Swapping side chains on a nanobody against an ArsR-type protein

The target is an HTH arsR-type domain-containing protein from Pseudomonadota, possibly a single domain of it: MFFLRSLAEQVRRLEKKVEREKLVLASLPELSLQIVEMVRERGRTTMSEIVQVTGANRNTIKHHLRNLVERGHLGQQGSGRGVWYEMR

The starting nanobody, numbered sequentially like the target, was: EVQLVESGGGLVQAGGSLRLSCAASGSYFMTGRMRWYRQAPGKQRELVASINAVGETYYVDSVKGRFTISRDNAENTLYLQMNSLKPEDTAVYYCWDLMLDGDFKAYWGQGTQVTVSS

Predicted complex (target, then binder):
């Protein structure tokens, strides 16, 4: 019983992961996708790093980061000037 | 096998307009993220514009305000309207589509030449 439940849970997790990847690849705005890919590559990132890499203005990046956090793609850590973003 | 076919390229004077089209062969229906890329002689291929599955668009700075990406789901066709063309827009333009079935593979078109004369 435990083995069959564990396998079923692993299948469900994979299905959720596949659906999330479809959302990322298909539906995110292009700048949001760039940010997610930065975080995936680096483990975490900050506003300053996103500005440097993307060239986008801070207000535009804030909009994308807010949506990414609200939709569960990223987690926000720290506060003030020490804020960073990581995969959720 | 899926093939993307671009059309609408050609020779145009600076300040002119062209509309590029991209259609998929067979029964493949383009529903994901789509992009236009271009490659000038001796340069790397670069992103020009994209449209995601919910219709949000993105443009590189050099084409903002001049180019418009769109798609027609009923015709299964991606478009790039290019206005106020400049000689530096001269390139081979490629359609790109992300296939959401199976392996999430991206497909490239064969390219269409755009030449803008001064």
């Amino acid at each position: 019983m435990f083995f069959l439940r564990s396998l079923a849970e692993q299948v469900r997790r994979l299905e959720k992961k596949v659906e999330r990847e479809k959302l990322v690849l298909a539906s995110l705005p292009e700048l949001s996708l760039q940010i997610v890919e930065m975080v995936r590559e680096r483990g975490r990132t900050t506003m300053s790093e996103i500005v440097q890499v993307t060239g986008a203005n801070r207000n535009t990046i804030k909009h994308h980061l807010r949506n990414l956090v609200e939709r569960g793609h990223l987690g926000q850590q720290g506060s003030g000037r020490g804020v960073w973003y990581e995969m959720r | 096998e899926v093939q993307l076919v671009e059309s609408g390229g050609g020779l145009v004077q600076a300040g002119g307009s062209l509309r590029l089209s991209c259609a998929a062969s067979g029964s493949y229906f383009m529903t994901g993220r789509m992009r236009w890329y271009r490659q000038a002689p001796g340069k790397q291929r670069e992103l020009v514009a994209s449209i995601n599955a919910v219709g949000e668009t993105y443009y590189v700075d050099s084409v903002k305000g001049r180019f418009t990406i769109s798609r027609d789901n009923a015709e299964n066709t991606l478009y790039l309207q290019m206005n106020s063309l400049k000689p530096e827009d001269t390139a081979v333009y490629y359609c790109w589509d992300l296939m959401l079935d199976g392996d999430f593979k991206a497909y490239w078109g064969q390219g269409t030449q755009v030449t803008v004369s001064s």

All structures and outcomes here came from a prediction model, not from measurement, and real binding may differ.

The first candidate carried L98F in CDR3, where the leucine only grazed the target's A26. The swap was predicted to weaken binding greatly, and the starting design remained the parent. The model could no longer place the nanobody with confidence. A rigid aromatic ring may be too bulky for the space beside this stretch of target helix.

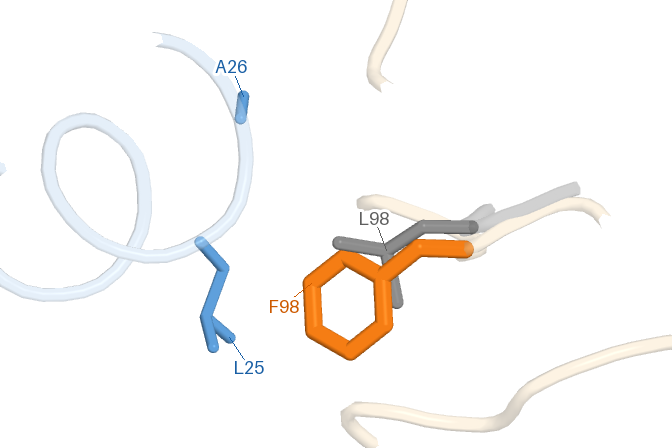
L98F near the target's L25 and A26, with the old side chain in gray, the new one in orange and target residues in blue. These views use one predicted model apiece and draw its polar contacts as dashes; only those that persist from model to model count as bonds in the text.

N52S changed a CDR2 asparagine that lay against the target's S27 and hydrogen-bonded to the backbone of S27 and L28. This candidate was far inferior by the score and had no reliable pose. Serine is polar too, but it is shorter and lacks the amide, so it probably could not reach the same backbone groups.

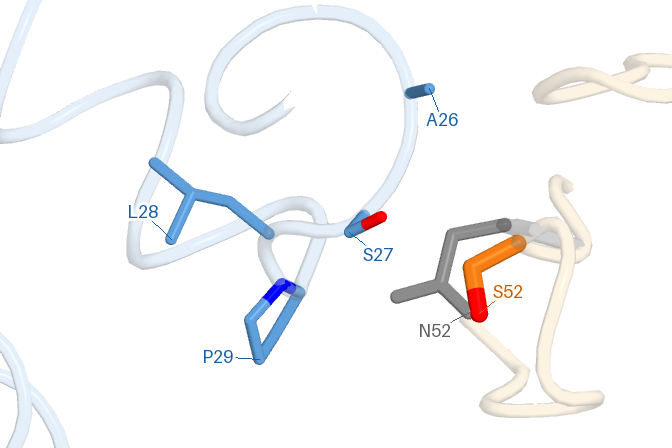
N52S beside the target's A26, S27, L28 and P29.

Next came R35W with E56D. In CDR1, R35 formed a salt bridge with the target's E30, while E56 in CDR2 brushed the target's S27 and P29. The result was expected to be a much weaker binder, and no convincing complex emerged. Trading a charged partner of E30 for a large neutral ring was the likelier cause, although this candidate could not separate the two swaps.

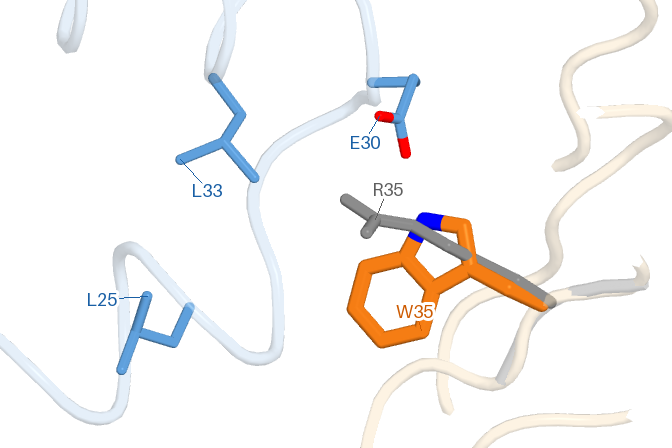
R35W with the target's L25, E30 and L33.

R33W replaced a busy CDR1 arginine, which hydrogen-bonded to the backbone of the target's L25 and L28, formed a salt bridge with E30 and rested on L33. The swap was predicted to weaken binding. The nanobody took up a different pose, with the tryptophan against the target's A26, L33 and E37 and a hydrogen bond to E37. The large indole may not have fitted the original arrangement.

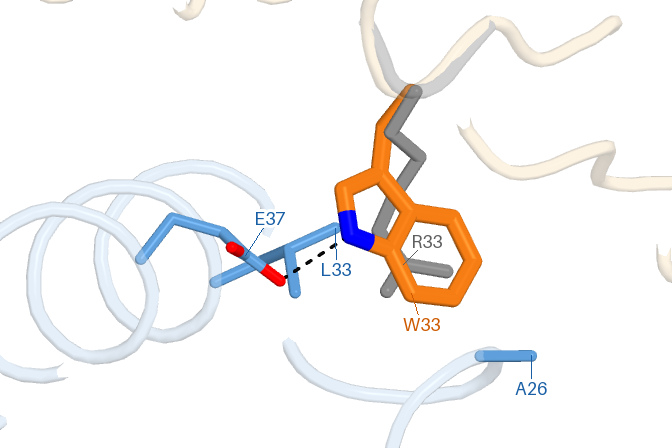
R33W with the target's A26, L33 and E37.

N52M and A53I were tried together in CDR2. N52 held the backbone of the target's S27 and L28, and A53 sat against the target's A26, sharing a backbone-to-backbone hydrogen bond with it. By the score the pair was far inferior, and its placement was uncertain. Methionine cannot reproduce the amide's hydrogen bonds, and isoleucine may crowd a spot where two backbones meet. Either could have been responsible.

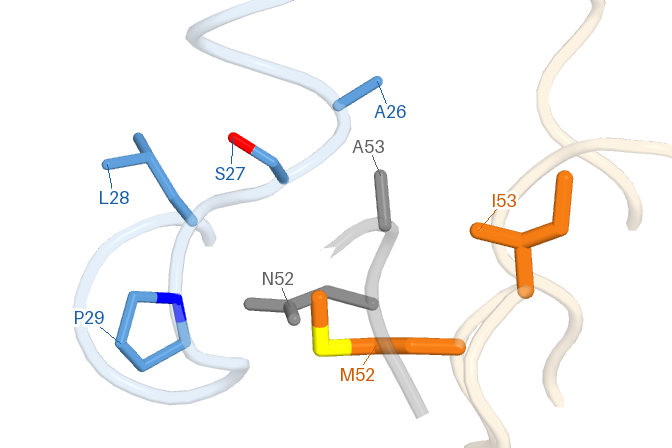
N52M and A53I along the target's A26, S27, L28 and P29.

Another candidate combined E56D with G102L. E56 lay at the fringe of the target's S27 and P29, and G102 in CDR3 had no lasting contact. This combination was predicted to strengthen binding and became the parent. D56 made no steady contact, whereas L102 leaned on the target's K22, whose long hydrocarbon stem can suit a nonpolar neighbor. The binder's M99 also reached K22, and R33 and L98 settled on the target's A26, though F104 left L25. Closer CDR3 packing is a plausible explanation, but neither swap was tested alone.

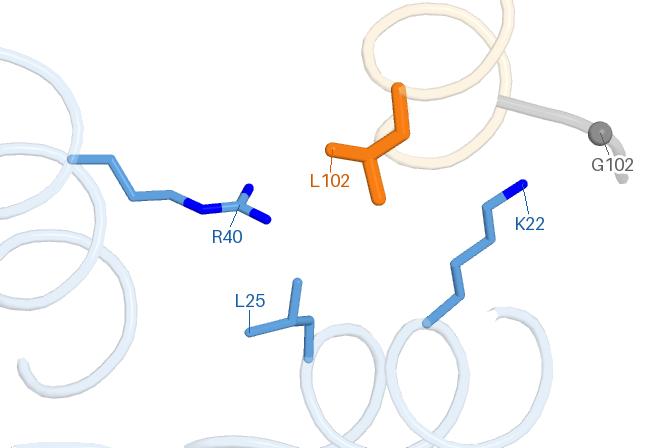
G102L with the target's K22, L25 and R40.

L102R then altered the leucine that had just come to rest on the target's K22. The candidate was inferior by the score, so leucine stayed. The arginine found no steady partner. The binder's L100 and F104 gained contact with K22, but M99 lost it, and R33 and L98 came away from the target's A26. A positive charge near a lysine, or simply the loss of a nonpolar side chain, may have unsettled the loop.

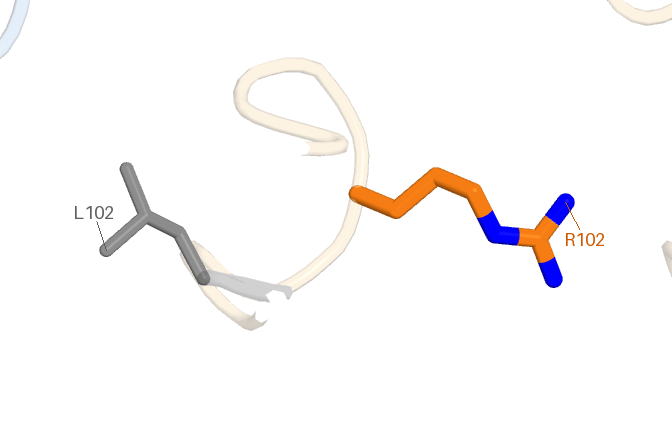
L102R on the nanobody, with no target residue close enough to be drawn.

R33F returned to the CDR1 arginine, which in this parent bonded to the backbone of the target's L25 and L28, paired with E30 and touched A26 and L33. The candidate was expected to be a stronger binder and was adopted as the parent. The phenylalanine nestled among the target's A26, P29, E30 and L33. The arginine's polar bonds were gone, as was a salt bridge between the binder's D103 and the target's K22. This largely nonpolar patch seemed to prefer a ring, provided it was more compact than tryptophan's. Polar bonds must repay the cost of shedding water, so good packing can outweigh them.

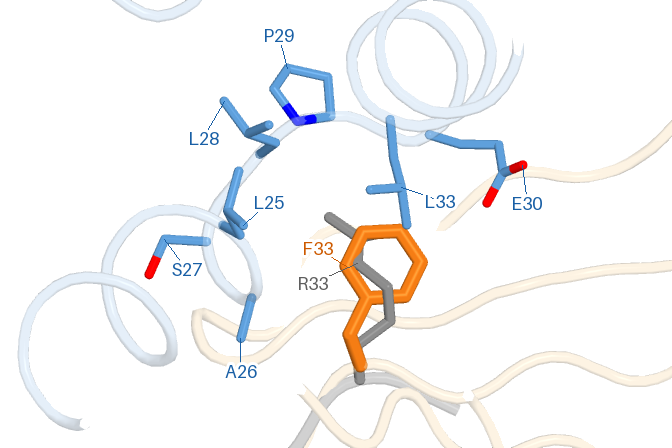
R33F amid the target's A26, P29, E30, L33 and neighboring residues.

R35G was paired with V54T. By now R35 formed salt bridges with the target's E30 and E37, while V54 in CDR2 only skimmed the target's S27. The swaps were predicted to weaken binding sharply, and the model settled on no dependable pose. Glycine leaves the glutamates without their positive partner, which probably mattered more than the modest change at 54.

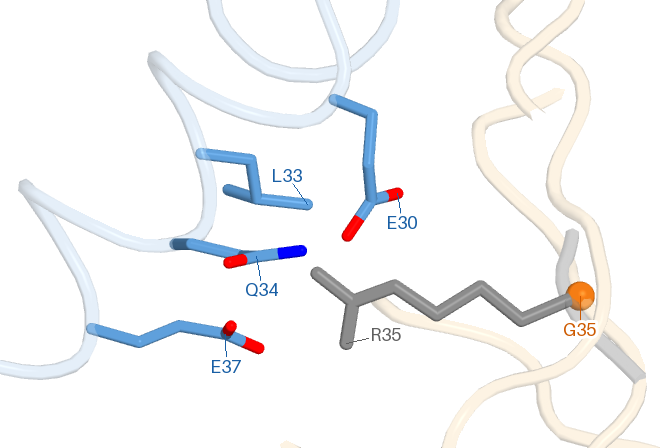
R35G facing the target's E30, L33, Q34 and E37.

T31V and S50R came next. T31 in CDR1 had no regular contact with the target, and S50 in CDR2 hydrogen-bonded to the target's E30. This candidate was far inferior by the score, with no trustworthy complex. An arginine near a glutamate looks attractive on charge alone, but it may not fit where a small serine sat, with R35 already serving the same glutamate. A contribution from T31V could not be excluded.

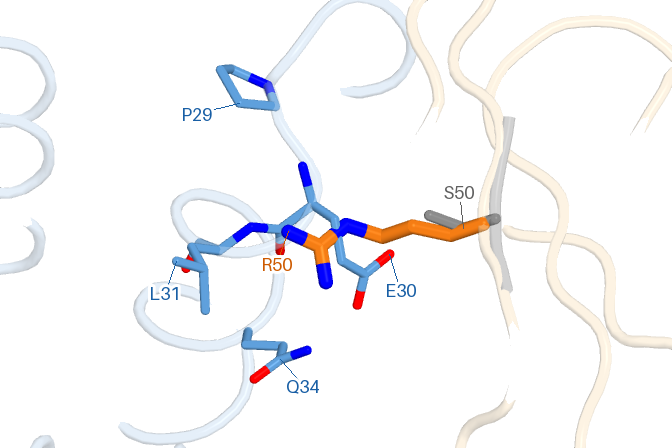
S50R with the target's P29, E30, L31 and Q34.

W96Y and L98M both fell in CDR3. W96 lightly touched the target's L33 and E37, and L98 did the same with A26 and L33. Predicted binding was about unchanged, and the parent was kept. Y96 grazed E37, M98 lay against the target's L25, A26 and L33, and the binder's D103 regained its salt bridge with K22. The flexible methionine appeared to fit, but the added contacts brought no net benefit for the pair.

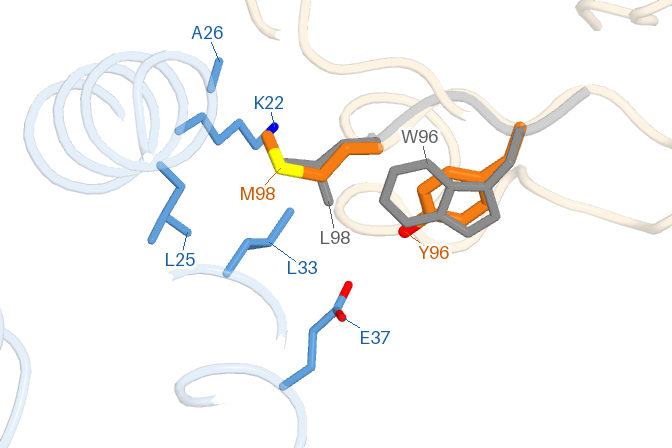
L98M and W96Y with the target's K22, L25, A26, L33 and E37.

L98I was a lone swap of that same leucine, still in faint contact with the target's A26 and L33. It was superior by the score and gave the new parent. I98 packed against the target's K22 and L33, and its backbone hydrogen-bonded to K22. Isoleucine is the same size as leucine but branches closer to the backbone, which may have held CDR3 in a better shape against the helix.

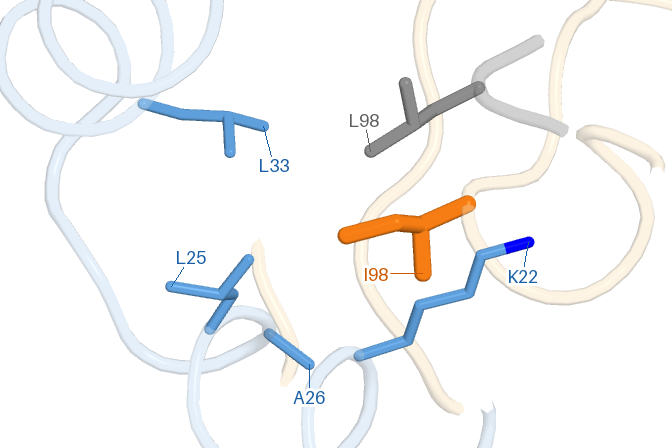
L98I with the target's K22, L25, A26 and L33.

R35V changed only the arginine that paired with the target's E30 and E37. A much weaker binder was expected, and the nanobody could not be positioned reliably. With no second swap to share the blame, the result pointed to R35 itself. A short nonpolar valine can neither reach the glutamates nor balance their charge.

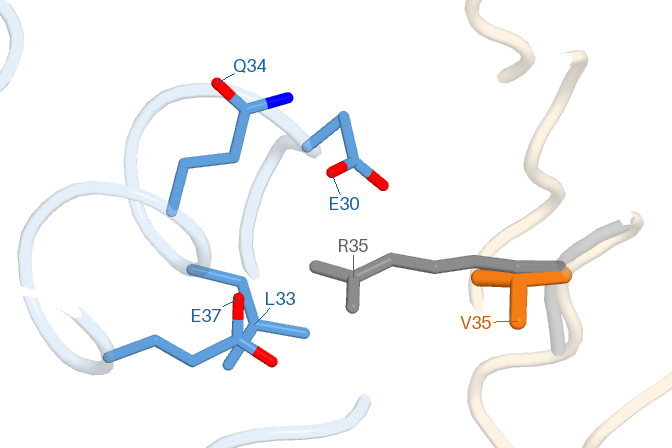
R35V opposite the target's E30, L33, Q34 and E37.

F33H was combined with D103A. F33 sat among the target's A26, P29, E30 and L33, and D103 in CDR3 was just within reach of K22. Together they were predicted to weaken binding greatly. The pose shifted, with H33 against the target's L25, L33 and E37 and hydrogen-bonded to E37, while A103 brushed the target's V53. The binder's I98 lost K22, and M99 lost the target's E19. The smaller, more polar ring may have suited the patch poorly, though D103A could also have contributed.

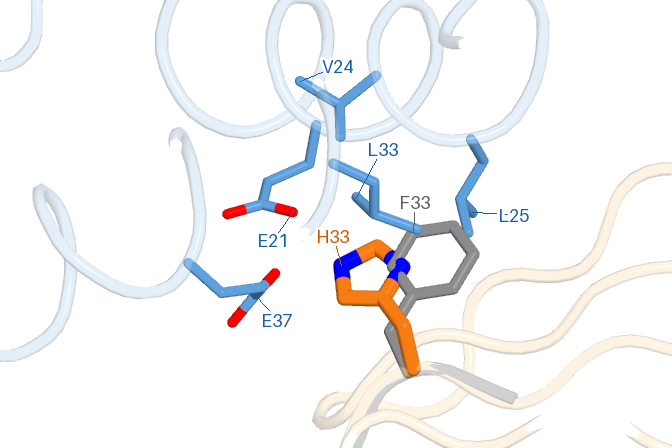
F33H with the target's E21, V24, L25, L33 and E37.

F33Y and M99N altered the ring on the target's A26, P29, E30 and L33, along with a CDR3 methionine lying across the target's E19, K22 and L23. The candidate was inferior by the score. Y33 packed against A26, L28 and L33 and hydrogen-bonded to the backbone of L28, P29 and E30, but N99 made no lasting contact. The binder's I98 lost its hold on K22 and L33, while L100 moved onto the target's L25 and A26, and F104 onto V36. Losing the methionine's packing may have outweighed the new bonds, so tyrosine's own effect remained unclear.

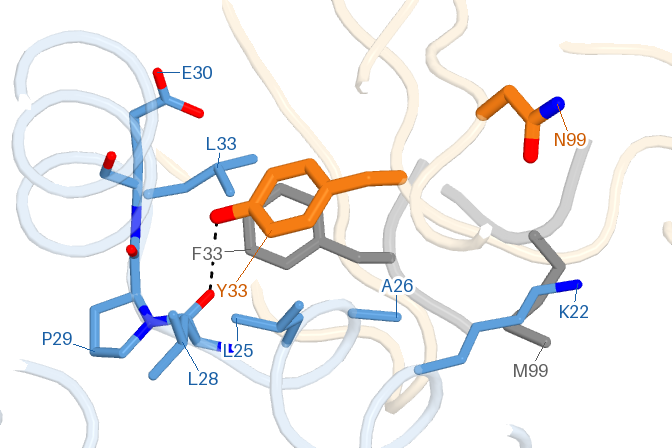
F33Y and M99N with the target's K22, L25, A26, L28, P29, E30 and L33.

R35K kept a positive charge at the position that paired with the target's E30 and E37. The swap was predicted to weaken binding severely and left no credible pose. Charge alone was apparently insufficient. Arginine's broad guanidinium group can engage both glutamates in a way that lysine's shorter side chain and single amino group probably could not.

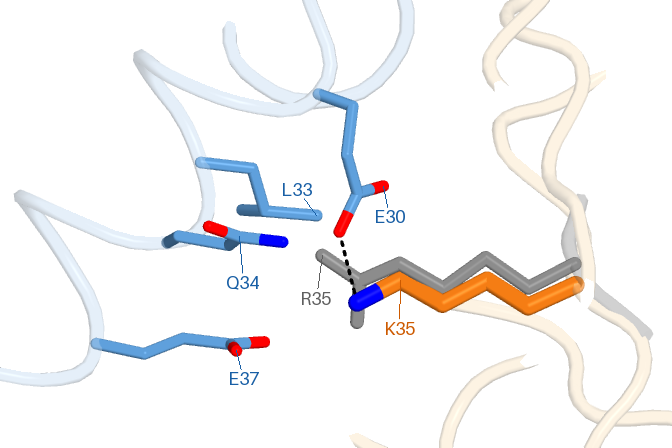
R35K with the target's E30, L33, Q34 and E37.

F33L and I98L put leucine at two positions. F33 covered the target's A26, P29, E30 and L33, and I98 engaged K22 and L33. This candidate was expected to be a far weaker binder. In a shifted pose, the new leucine at 33 touched only the target's L33, the one at 98 had no steady contact, and the binder's M99 lost E19, K22 and L23. Shape seemed to matter as well as nonpolar character. Undoing the earlier swap at 98 probably explained part of the loss, and giving up the flat ring may have added to it.

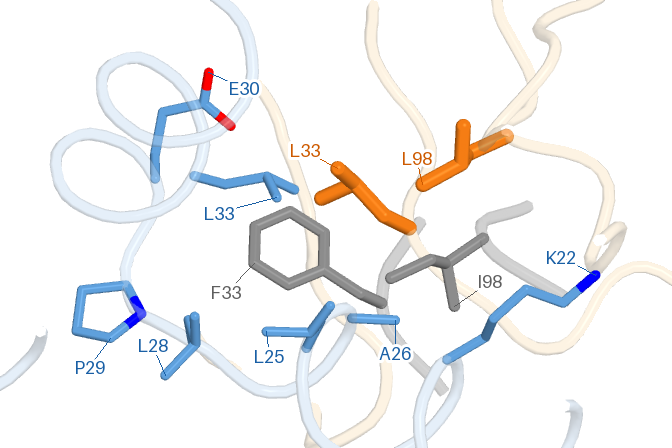
F33L and I98L with the target's K22, L25, A26, L28, P29, E30 and L33.

S50T added a methyl group to the serine that hydrogen-bonded to the target's E30. By the score it was far inferior, and the model found no secure placement. Threonine retains the hydroxyl, so the likely trouble was crowding or a changed hydroxyl orientation. Together with the S50R candidate, this suggested very little spare room at position 50.

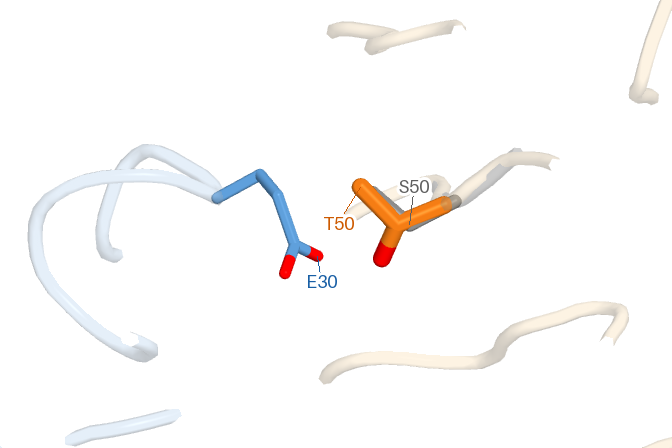
S50T beside the target's E30.

L102D placed an acid in CDR3, where the leucine now only grazed the target's K22. It was predicted to weaken binding, and the parent stood. The aspartate formed no salt bridge with K22 and merely brushed the target's R40, while the binder's I98 lost its contacts with K22 and L33. Since both charges fared worse than leucine here, the position may act mainly by supporting the loop's shape.

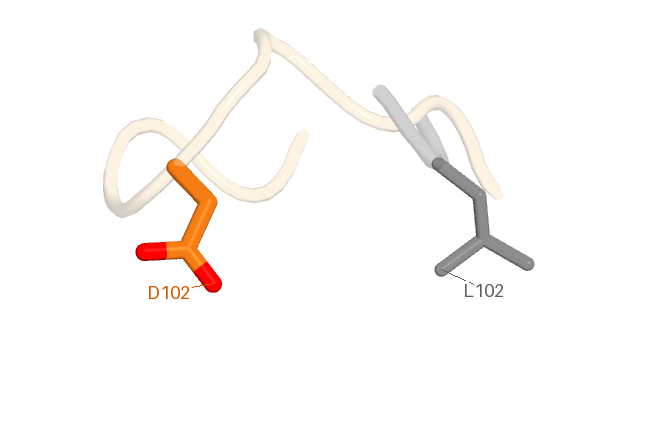
L102D on the nanobody, with no target residue near enough to be shown.

The best design overall was the parent produced by L98I, which carried R33F, E56D, L98I and G102L. It was far superior to the starting nanobody by the score, and its interface was predicted with confidence.

Its sequence was: EVQLVESGGGLVQAGGSLRLSCAASGSYFMTGFMRWYRQAPGKQRELVASINAVGDTYYVDSVKGRFTISRDNAENTLYLQMNSLKPEDTAVYYCWDIMLDLDFKAYWGQGTQVTVSS

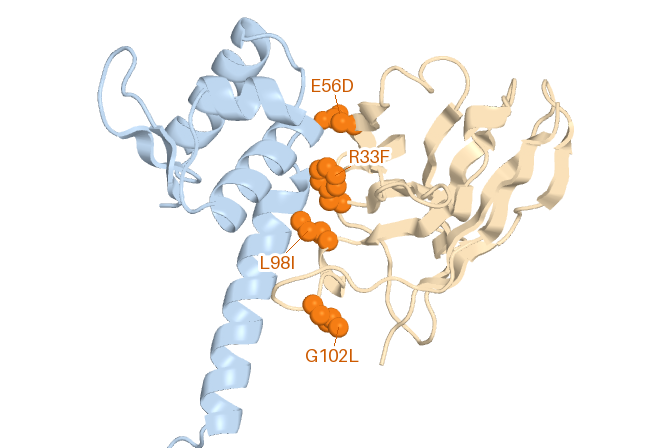
The whole final complex, with the target in pale blue, the nanobody in pale orange and the side chains that differ from the start as orange spheres.

Against this target, the predictions favor a binder that grips the helical surface from E19 to E37 and the short loop at L28 and P29. The polar core needs precise geometry: arginine at binder position 35 for the target's E30 and E37, a small serine at 50 for E30, and asparagine at 52 for the backbone of S27 and L28. The binder's L47 and Y58 flank E30, and A53 meets the target's A26 backbone to backbone. Even lysine at 35, threonine at 50 or serine at 52 was predicted to weaken binding greatly.

Around that core, the predictions favor well-fitted nonpolar side chains. These are phenylalanine at 33 on the target's A26, P29, E30 and L33, isoleucine at 98 against K22 and L33, methionine at 99 across E19, K22 and L23, and leucine at 102, with the backbones of I98 and D101 bonding to K22. They argue against tryptophan at 33, phenylalanine at 98 and either charge at 102, and against assuming that a new hydrogen bond will make up for packing lost elsewhere.